# Mutations in a minibinder against UPF0125 protein Nit79A3_2371

The target was UPF0125 protein Nit79A3_2371 from an unclassified Nitrosomonas.

Target sequence: MTVFFQVEIVYALPHIQILEKLDVSAGCTVEQAIRRSGILDRFPEIDLIKNQLGIFGKFAQPGTHLQPNDRIEIYRPLIIDPKETRRIRAKKSLHLESRR

Starting binder sequence: DKELEKLVKEFLKLAKKYIKNYEKFKDEKDFLKAFDKAEKAENKVLKYLGVKKDDSRKLVRKLKDLSKEDLLTIIFFRQDLVQVEKARKERAQ

Folding the sequences together gives this model.
């Protein structure tokens, strides 16, 4: 028995959050939902080969099958160097010599 | 639960600061510092709730009483966090 169910697609930018809702049937994959939503036409910078995808914060493959109320996430390219987030120093530079 | 509210309020404050300045950071160190502060605040929330760092669905569910805006703030921050965590794990191997 085929049942239609709702999923969401989120593409969050710093100044605007795009949330698309659509109805899909069993067997629909993450990629199929994204392509049906029209979001790729609205945001041509999205590339399903390069952008990572997720469902509720867990990485998903384009072929992952959807479940009711899944929230598909199209991840922005990471601009933070993850190596530097672990190396943010708490140490201070040596104090500048007091002029007086 | 006063302690949870305090921890969540601090996390949201720092996450919103990170997001507000996302495109306008002039200094990479300030941007990285903002991310680090928000991550540390989130870790305290996760520890208090007993939620694993990689379990965004459970975190959002336990905080569902927050406003829609506040929940979206958490989702925005976690999108960057999950990518950072993936990169950290790959380099540790």
């Amino acid at each position: 028995m085929t049942v239609f169910f709702q999923v969401e697609i989120v593409y969050a930018l710093p100044h605007i959050q795009i949330l698309e809702k659509l109805d899909v049937s069993a067997g629909c994959t993450v990629e199929q939902a994204i392509r049906r939503s029209g979001i790729l036409d609205r945001f041509p910078e999205i590339d399903l080969i390069k952008n990572q995808l997720g469902i509720f914060g867990k990485f998903a493959q384009p072929g992952t099958h959807l479940q009711p109320n899944d929230r598909i996430e199209i991840y922005r390219p990471l601009i933070i160097d993850p190596k530097e987030t672990r190396r943010i120093r708490a140490k201070k530079s040596l104090h500048l010599e007091s002029r007086r | 639960d006063k302690e949870l509210e305090k921890l969540v309020k601090e996390f949201l404050k720092l996450a919103k600061k990170y997001i507000k300045n996302y495109e306008k950071f002039k200094d990479e160190k300030d941007f990285l510092k903002a991310f680090d502060k928000a991550e540390k605040a989130e870790n305290k929330v996760l520890k208090y709730l007993g939620v694993k760092k990689d379990d965004s669905r459970k975190l959002v569910r336990k905080l569902k009483d927050l406003s829609k805006e506040d929940l979206l703030t958490i989702i925005f921050f976690r999108q960057d966090l999950v990518q950072v965590e993936k990169a950290r794990k790959e380099r540790a191997q």

All structures and changes in binding were computed, and none was confirmed by measurement.

1. Computationally, the binder carrying lysine in place of Glu3 and aspartate in place of Ser56 bound more favorably than the starting design. In helix 3, Ser56 had only grazed target Phe56 and Gly57. Aspartate rested against both and formed a salt bridge with target Arg71, despite the like charge of target Glu73 nearby. Position 3 made no steady contact, so the aspartate was the likelier cause. This mutant became the reference.

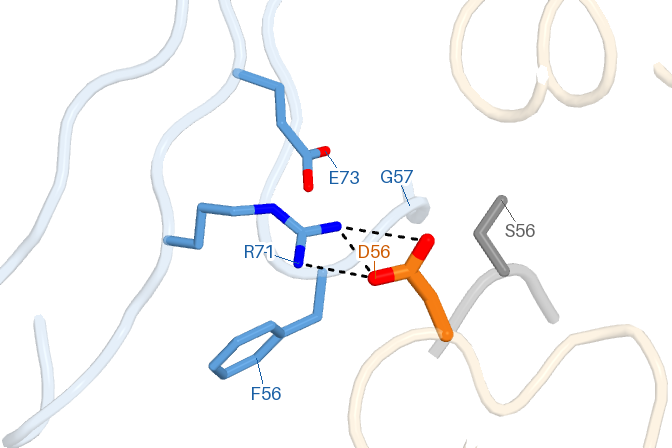
Aspartate (orange) in place of binder Ser56 (gray), with target Phe56, Gly57, Arg71 and Glu73 (blue). Only one of the repeated predictions is pictured each time, with dashes for its possible hydrogen bonds; only those that persist from model to model count as bonds in the text.

2. The mutant with alanine in place of Arg57 and isoleucine in place of Leu72 was predicted to lose affinity. Alanine still touched target Phe56. In helix 4, Leu72 had reached target Gln17 and Leu19, whereas isoleucine, which branches closer to the backbone, reached only Gln17. Either this lost contact or the removal of arginine's charge may have mattered. Neither mutation was kept.

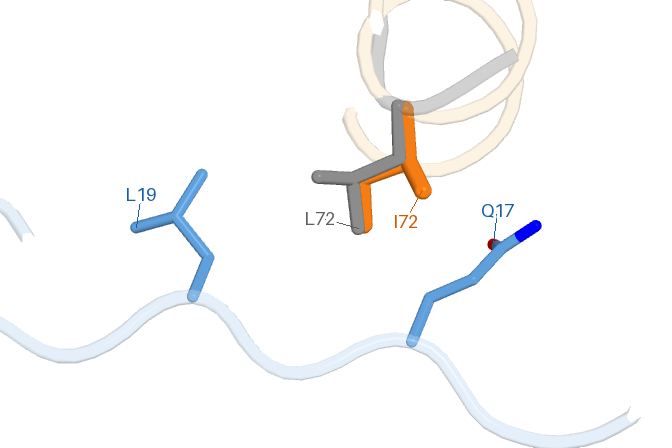
Isoleucine in place of binder Leu72, with target Gln17 and Leu19.

3. In the modelled complex, tryptophan in place of Phe76 with phenylalanine in place of Gln79 was an affinity-reducing change. Both lay in helix 4. Tryptophan retained contact with target Ala12, Leu13, Pro14 and Arg76, and Phe79 added target Val10 and Glu73. However, binder positions 22, 76 and 79 all lost hydrogen bonds to target Arg76, suggesting that the larger rings fitted poorly around it. The reference stood.

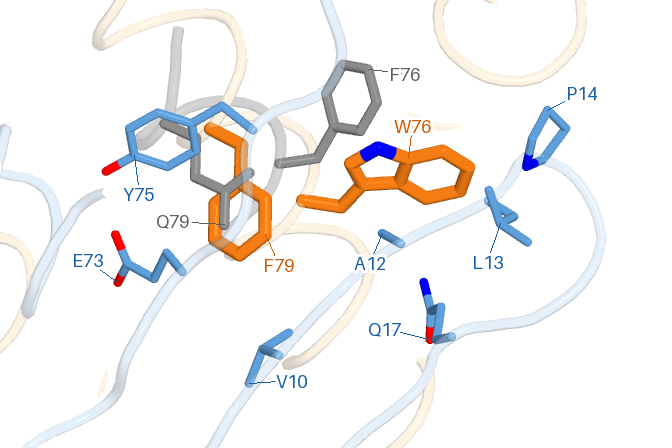
Tryptophan and phenylalanine in place of binder Phe76 and Gln79, with target Val10, Pro14 and Tyr75.

4. The binder carrying tyrosine in place of Phe25 and asparagine in place of Asp80 was computed to bind less favorably than the reference and was dropped. The loop tyrosine only brushed target Ile79. In helix 4, neutral asparagine stayed against target Leu78 but lost aspartate's salt bridge to target Arg76. Binder Glu23 paired with that arginine instead, apparently without making up the loss.

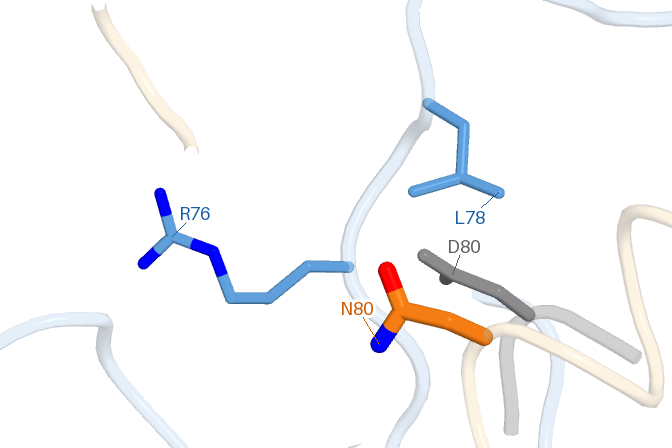
Asparagine in place of binder Asp80, with target Arg76 and Leu78.

5. The mutant with phenylalanine in place of Tyr22, glycine in place of Asp56 and tyrosine in place of Arg91 lost predicted affinity. Without its hydroxyl, loop residue 22 no longer hydrogen-bonded to target Arg76, and glycine gave up the salt bridge to target Arg71. The binder moved, with position 91 exchanging target Thr85 and Arg89 for Lys83 and Arg86. Either polar loss could have contributed, and the reference was retained.

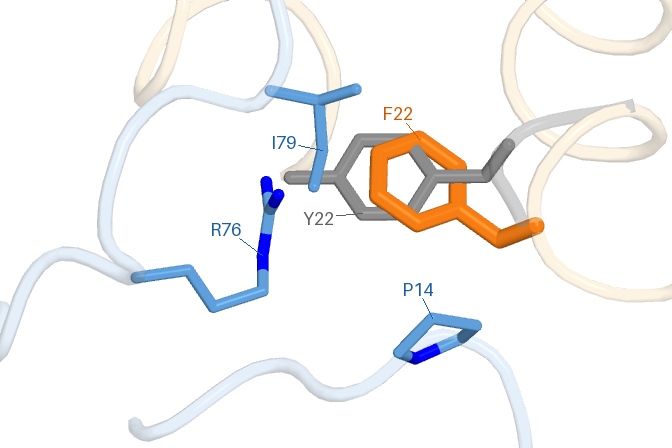
Phenylalanine in place of binder Tyr22, with the old binder overlaid on the new pose beside target Pro14, Arg76 and Ile79.

6. Tryptophan in place of Asp80 with asparagine in place of Lys86 was predicted to be a strongly affinity-reducing change and was discarded. Asp80 had paired with target Arg76, and Lys86 had lain against target Phe59. The mutant could not be placed reliably on the target, so its contacts were unknown. A bulky, uncharged ring at a salt-bridge site was one plausible cause.

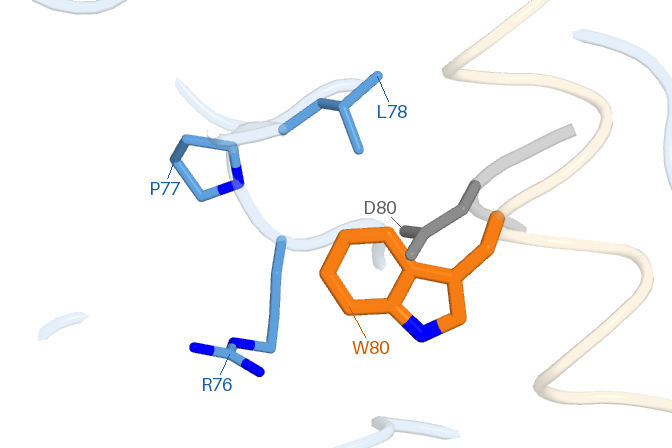
Tryptophan in place of binder Asp80, with target Arg76, Pro77 and Leu78.

7. Computationally, the binder carrying threonine in place of Leu72 and glutamate in place of Asp80 bound far less favorably than the reference. It settled differently, and the smaller threonine lost target Leu19. Glutamate kept the negative charge but not the salt bridge to target Arg76, which suggested that side-chain length also mattered at position 80. Both mutations were dropped.

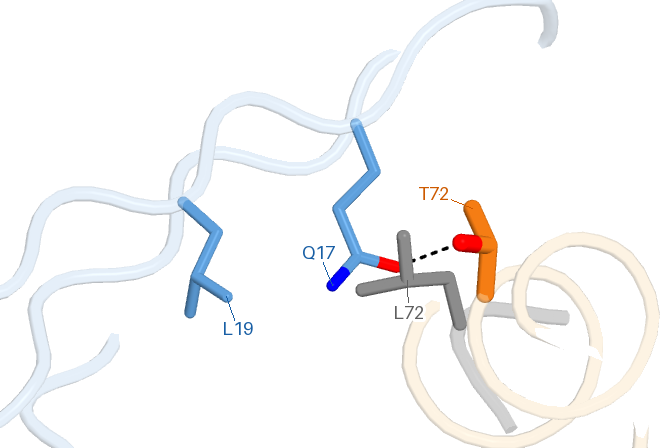
Threonine in place of binder Leu72, with target Gln17 and Leu19.

8. The mutant with leucine in place of Ile19 and phenylalanine in place of Val82 showed a large predicted loss of affinity and was set aside. In helix 1, leucine loosened the contact with target Pro14. In helix 4, phenylalanine kept valine's contacts with target Gly57 and Phe59 but lost Tyr75. Binder Phe76 and Gln79 also lost interactions with target Arg76, possibly because the new ring crowded the helix.

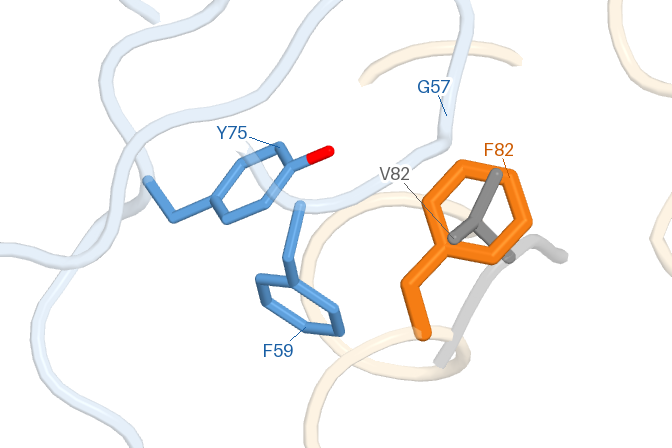
Phenylalanine in place of binder Val82, with target Gly57, Phe59 and Tyr75.

9. In the modelled complex, phenylalanine in place of Asp56 with alanine in place of Val82 reduced affinity. The binder changed position, and both sites lost contact with target Gly57. Alanine still met target Phe59 and Tyr75, while the new ring touched target Phe56 but could not form a salt bridge with target Arg71. The two effects could not be separated, and the reference stood.

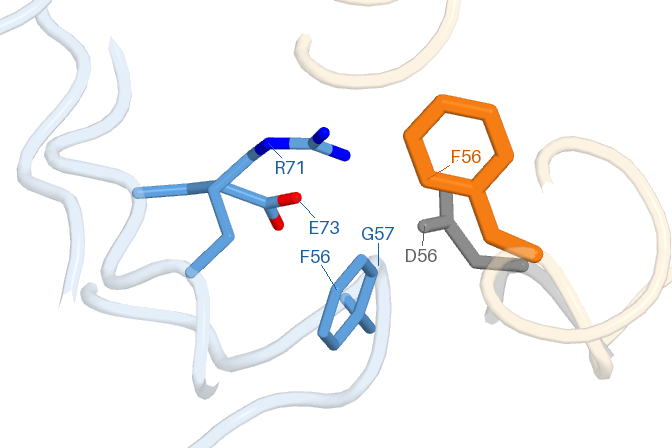
Phenylalanine in place of binder Asp56, with the old binder overlaid on the new pose beside target Phe56, Gly57 and Arg71.

10. The binder carrying leucine in place of Ala34, glutamate in place of Val60 and tyrosine in place of Phe76 was computed to bind less favorably than the reference. Position 34 made no steady contact. In helix 3, Glu60 took over the salt bridge to target Arg71 from binder Asp56. Tyrosine kept phenylalanine's neighbors and hydrogen-bonded to target Arg76, although binder Leu72 lost target Leu19. The contacts did not clearly explain the result, and the mutant was not kept.

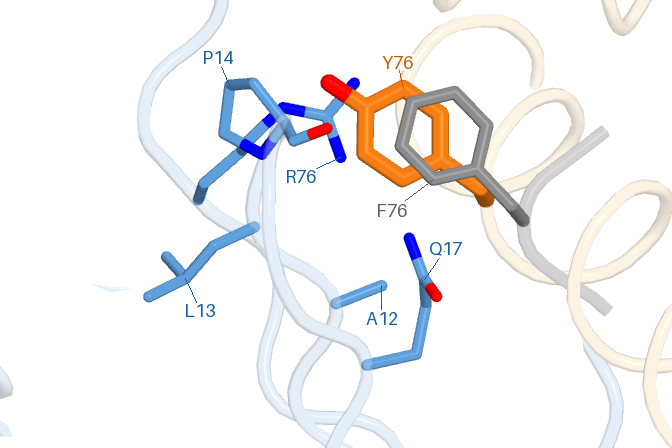
Tyrosine in place of binder Phe76, with target Ala12, Leu13, Pro14 and Arg76.

11. The mutant with glutamate in place of Asp54, glutamine in place of Asp80 and threonine in place of Val82 was predicted to lose affinity and was discarded. In the repositioned binder, loop residue 54 lost a faint contact with target Lys58, and threonine gained a hydrogen bond to the backbone of target Gly57. Glutamine could not preserve the salt bridge to target Arg76, again a likely cost.

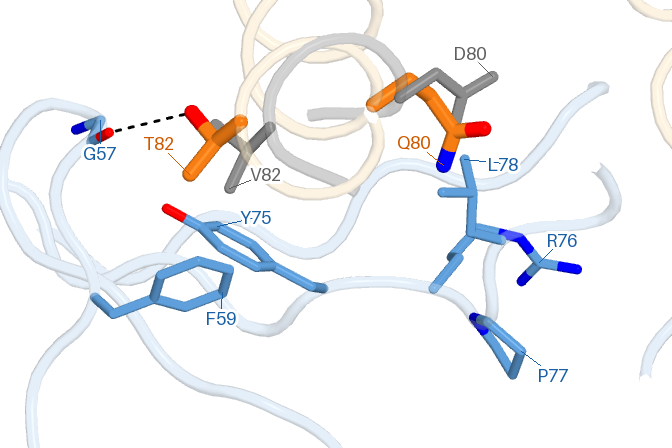
Threonine and glutamine in place of binder Val82 and Asp80, with target Gly57, Phe59, Arg76 and Leu78.

12. Lysine in place of Phe76 with methionine in place of Ala87 was computed to be an affinity-reducing change. Neither residue at position 87 made steady contact. Lysine kept target Ala12 and Pro14 but lost Leu13 and Arg76 as the binder moved. A flexible, positive side chain probably suited this nonpolar patch beside an arginine poorly. The reference was unchanged.

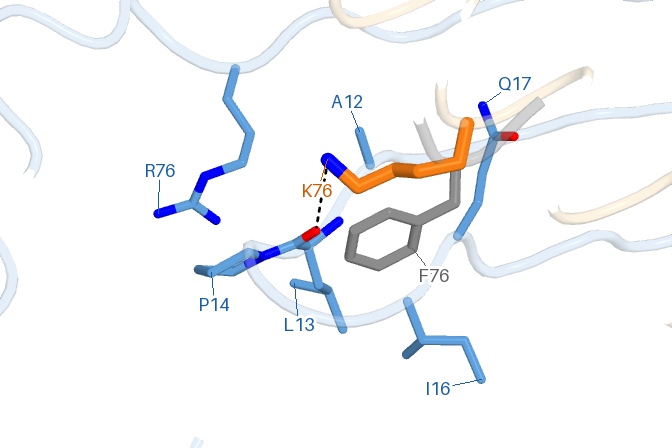
Lysine in place of binder Phe76, with target Ala12, Leu13, Pro14 and Arg76.

13. Computationally, the binder carrying valine in place of Phe31 and leucine in place of Phe76 bound far less favorably than the reference. In helix 2, valine scarcely reached target Ile80, where the ring had rested. Leucine lost target Leu13 and the backbone hydrogen bond to target Arg76, and the binder was displaced. The smaller side chains probably left both hydrophobic patches underfilled, and neither was kept.

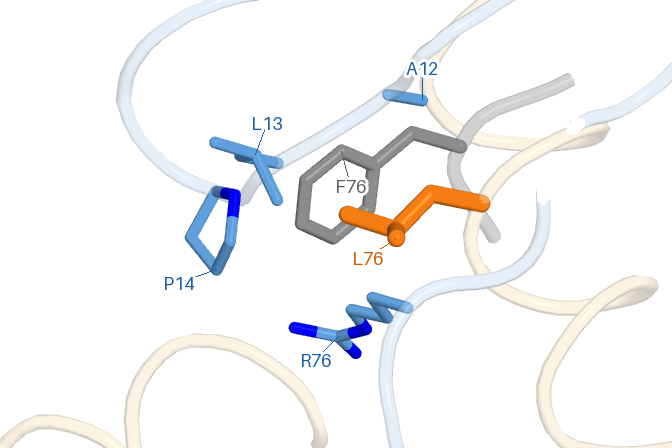
Leucine in place of binder Phe76, with target Ala12, Leu13, Pro14 and Arg76.

14. The mutant with aspartate in place of Val60 and leucine in place of Ala87 gained predicted affinity. Valine had only skimmed target Arg71, whereas aspartate took over that salt bridge from binder Asp56 and touched target Phe56. Binder Arg57 also paired with target Asp70. In helix 4, leucine reached target Ile80, where alanine had made no steady contact. Charge pairing, hydrophobic contact or both may have helped, and this mutant became the reference.

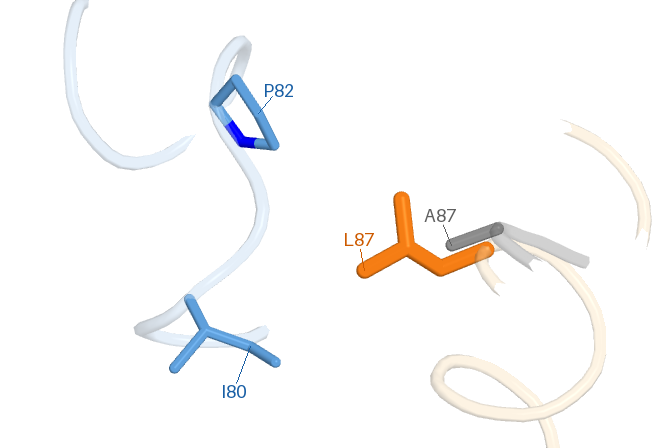
Leucine in place of binder Ala87, with target Ile80 and Pro82.

15. In the modelled complex, tyrosine in place of Phe31 with leucine in place of Phe76 reduced affinity relative to the new reference, which was retained. Tyrosine kept target Ile80 but lost Ile79, and leucine lost target Ala12. Binder Tyr22 and Glu23 also came away from target Pro14. Phenylalanine seemed to cover these nonpolar surfaces better, although neither mutation was tested alone.

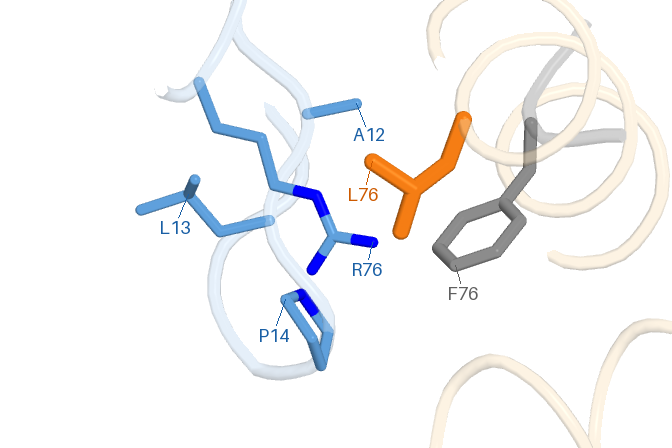
Leucine in place of binder Phe76, beside target Ala12, Leu13, Pro14 and Arg76.

16. The binder carrying tryptophan in place of Phe31, glutamine in place of Asp80 and glutamate in place of Gln83 was computed to bind far less favorably than the reference. Tryptophan lost target Ile79 and Ile80, and Gln80 lacked the salt bridge to target Arg76. In helix 4, Glu83 stayed on target Leu78 but lost the hydrogen bond to the backbone of target Arg76, perhaps because a carboxylate cannot donate one. All three mutations were dropped.

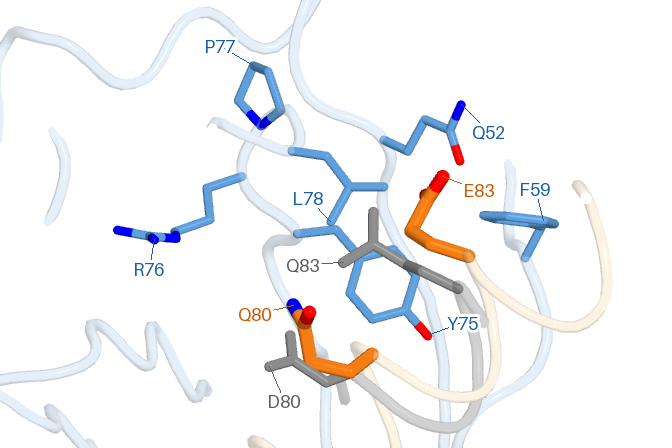
Glutamate and glutamine in place of binder Gln83 and Asp80, with target Tyr75, Arg76 and Leu78.

17. The mutant with glutamate in place of Lys58, alanine in place of Val82 and leucine in place of Gln83 was predicted to gain affinity. Position 58 made no steady contact, and alanine kept target Phe59 while losing Gly57 and Tyr75. Leucine gave up glutamine's hydrogen bond but lay against target Gln52, Tyr75 and Leu78, and binder Leu87 now reached Leu78 too. Broader nonpolar contact plausibly outweighed the losses, although no mutation was isolated. All three were carried forward.

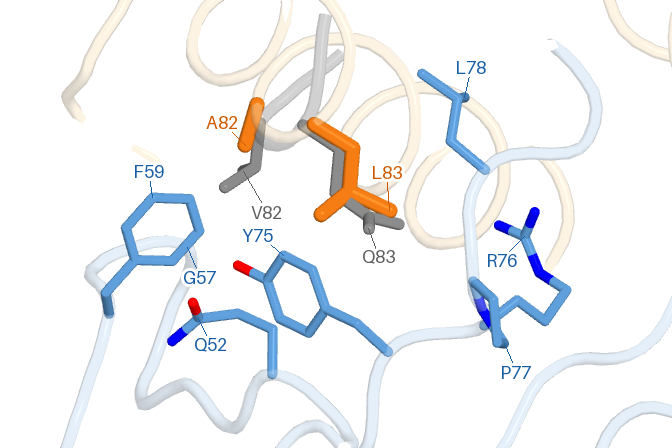
Leucine and alanine in place of binder Gln83 and Val82, with target Gln52, Phe59, Tyr75 and Leu78.

Mutant 17 was the best design overall, differing from the start by Lys3, Asp56, Glu58, Asp60, Ala82, Leu83 and Leu87. It was predicted to bind far better than the starting binder, and its interface was modelled with confidence.

Final binder sequence: DKKLEKLVKEFLKLAKKYIKNYEKFKDEKDFLKAFDKAEKAENKVLKYLGVKKDDDRELDRKLKDLSKEDLLTIIFFRQDLALVEKLRKERAQ

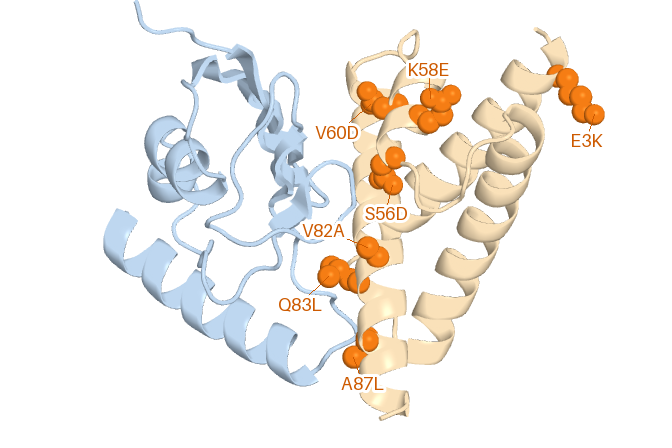
The final complex, with the target in pale blue, the binder in pale orange and the side chains that differ from the start as orange spheres.

The predictions favored an interface carried by binder helix 4, with phenylalanine at position 76 against target Ala12, Leu13 and Pro14, and aspartate at position 80 paired with target Arg76. Every mutant that replaced either fared worse, though always alongside other mutations. The favored helix also had leucine at 72 reaching target Leu19, a small nonpolar residue at 82 beside target Phe59, and leucines at 83 and 87 over target Tyr75, Leu78 and Ile80.

Elsewhere in the binder, the predictions favored aspartates at 56 and 60 near target Phe56 and Arg71, arginine at 57 opposite target Asp70, tyrosine at 22 hydrogen-bonded to target Arg76, and phenylalanine at 31 on target Ile79 and Ile80. They argued against neutralizing or lengthening binder Asp80, changing the size or polarity of Phe31 and Phe76, and placing bulky rings at positions 79 and 82.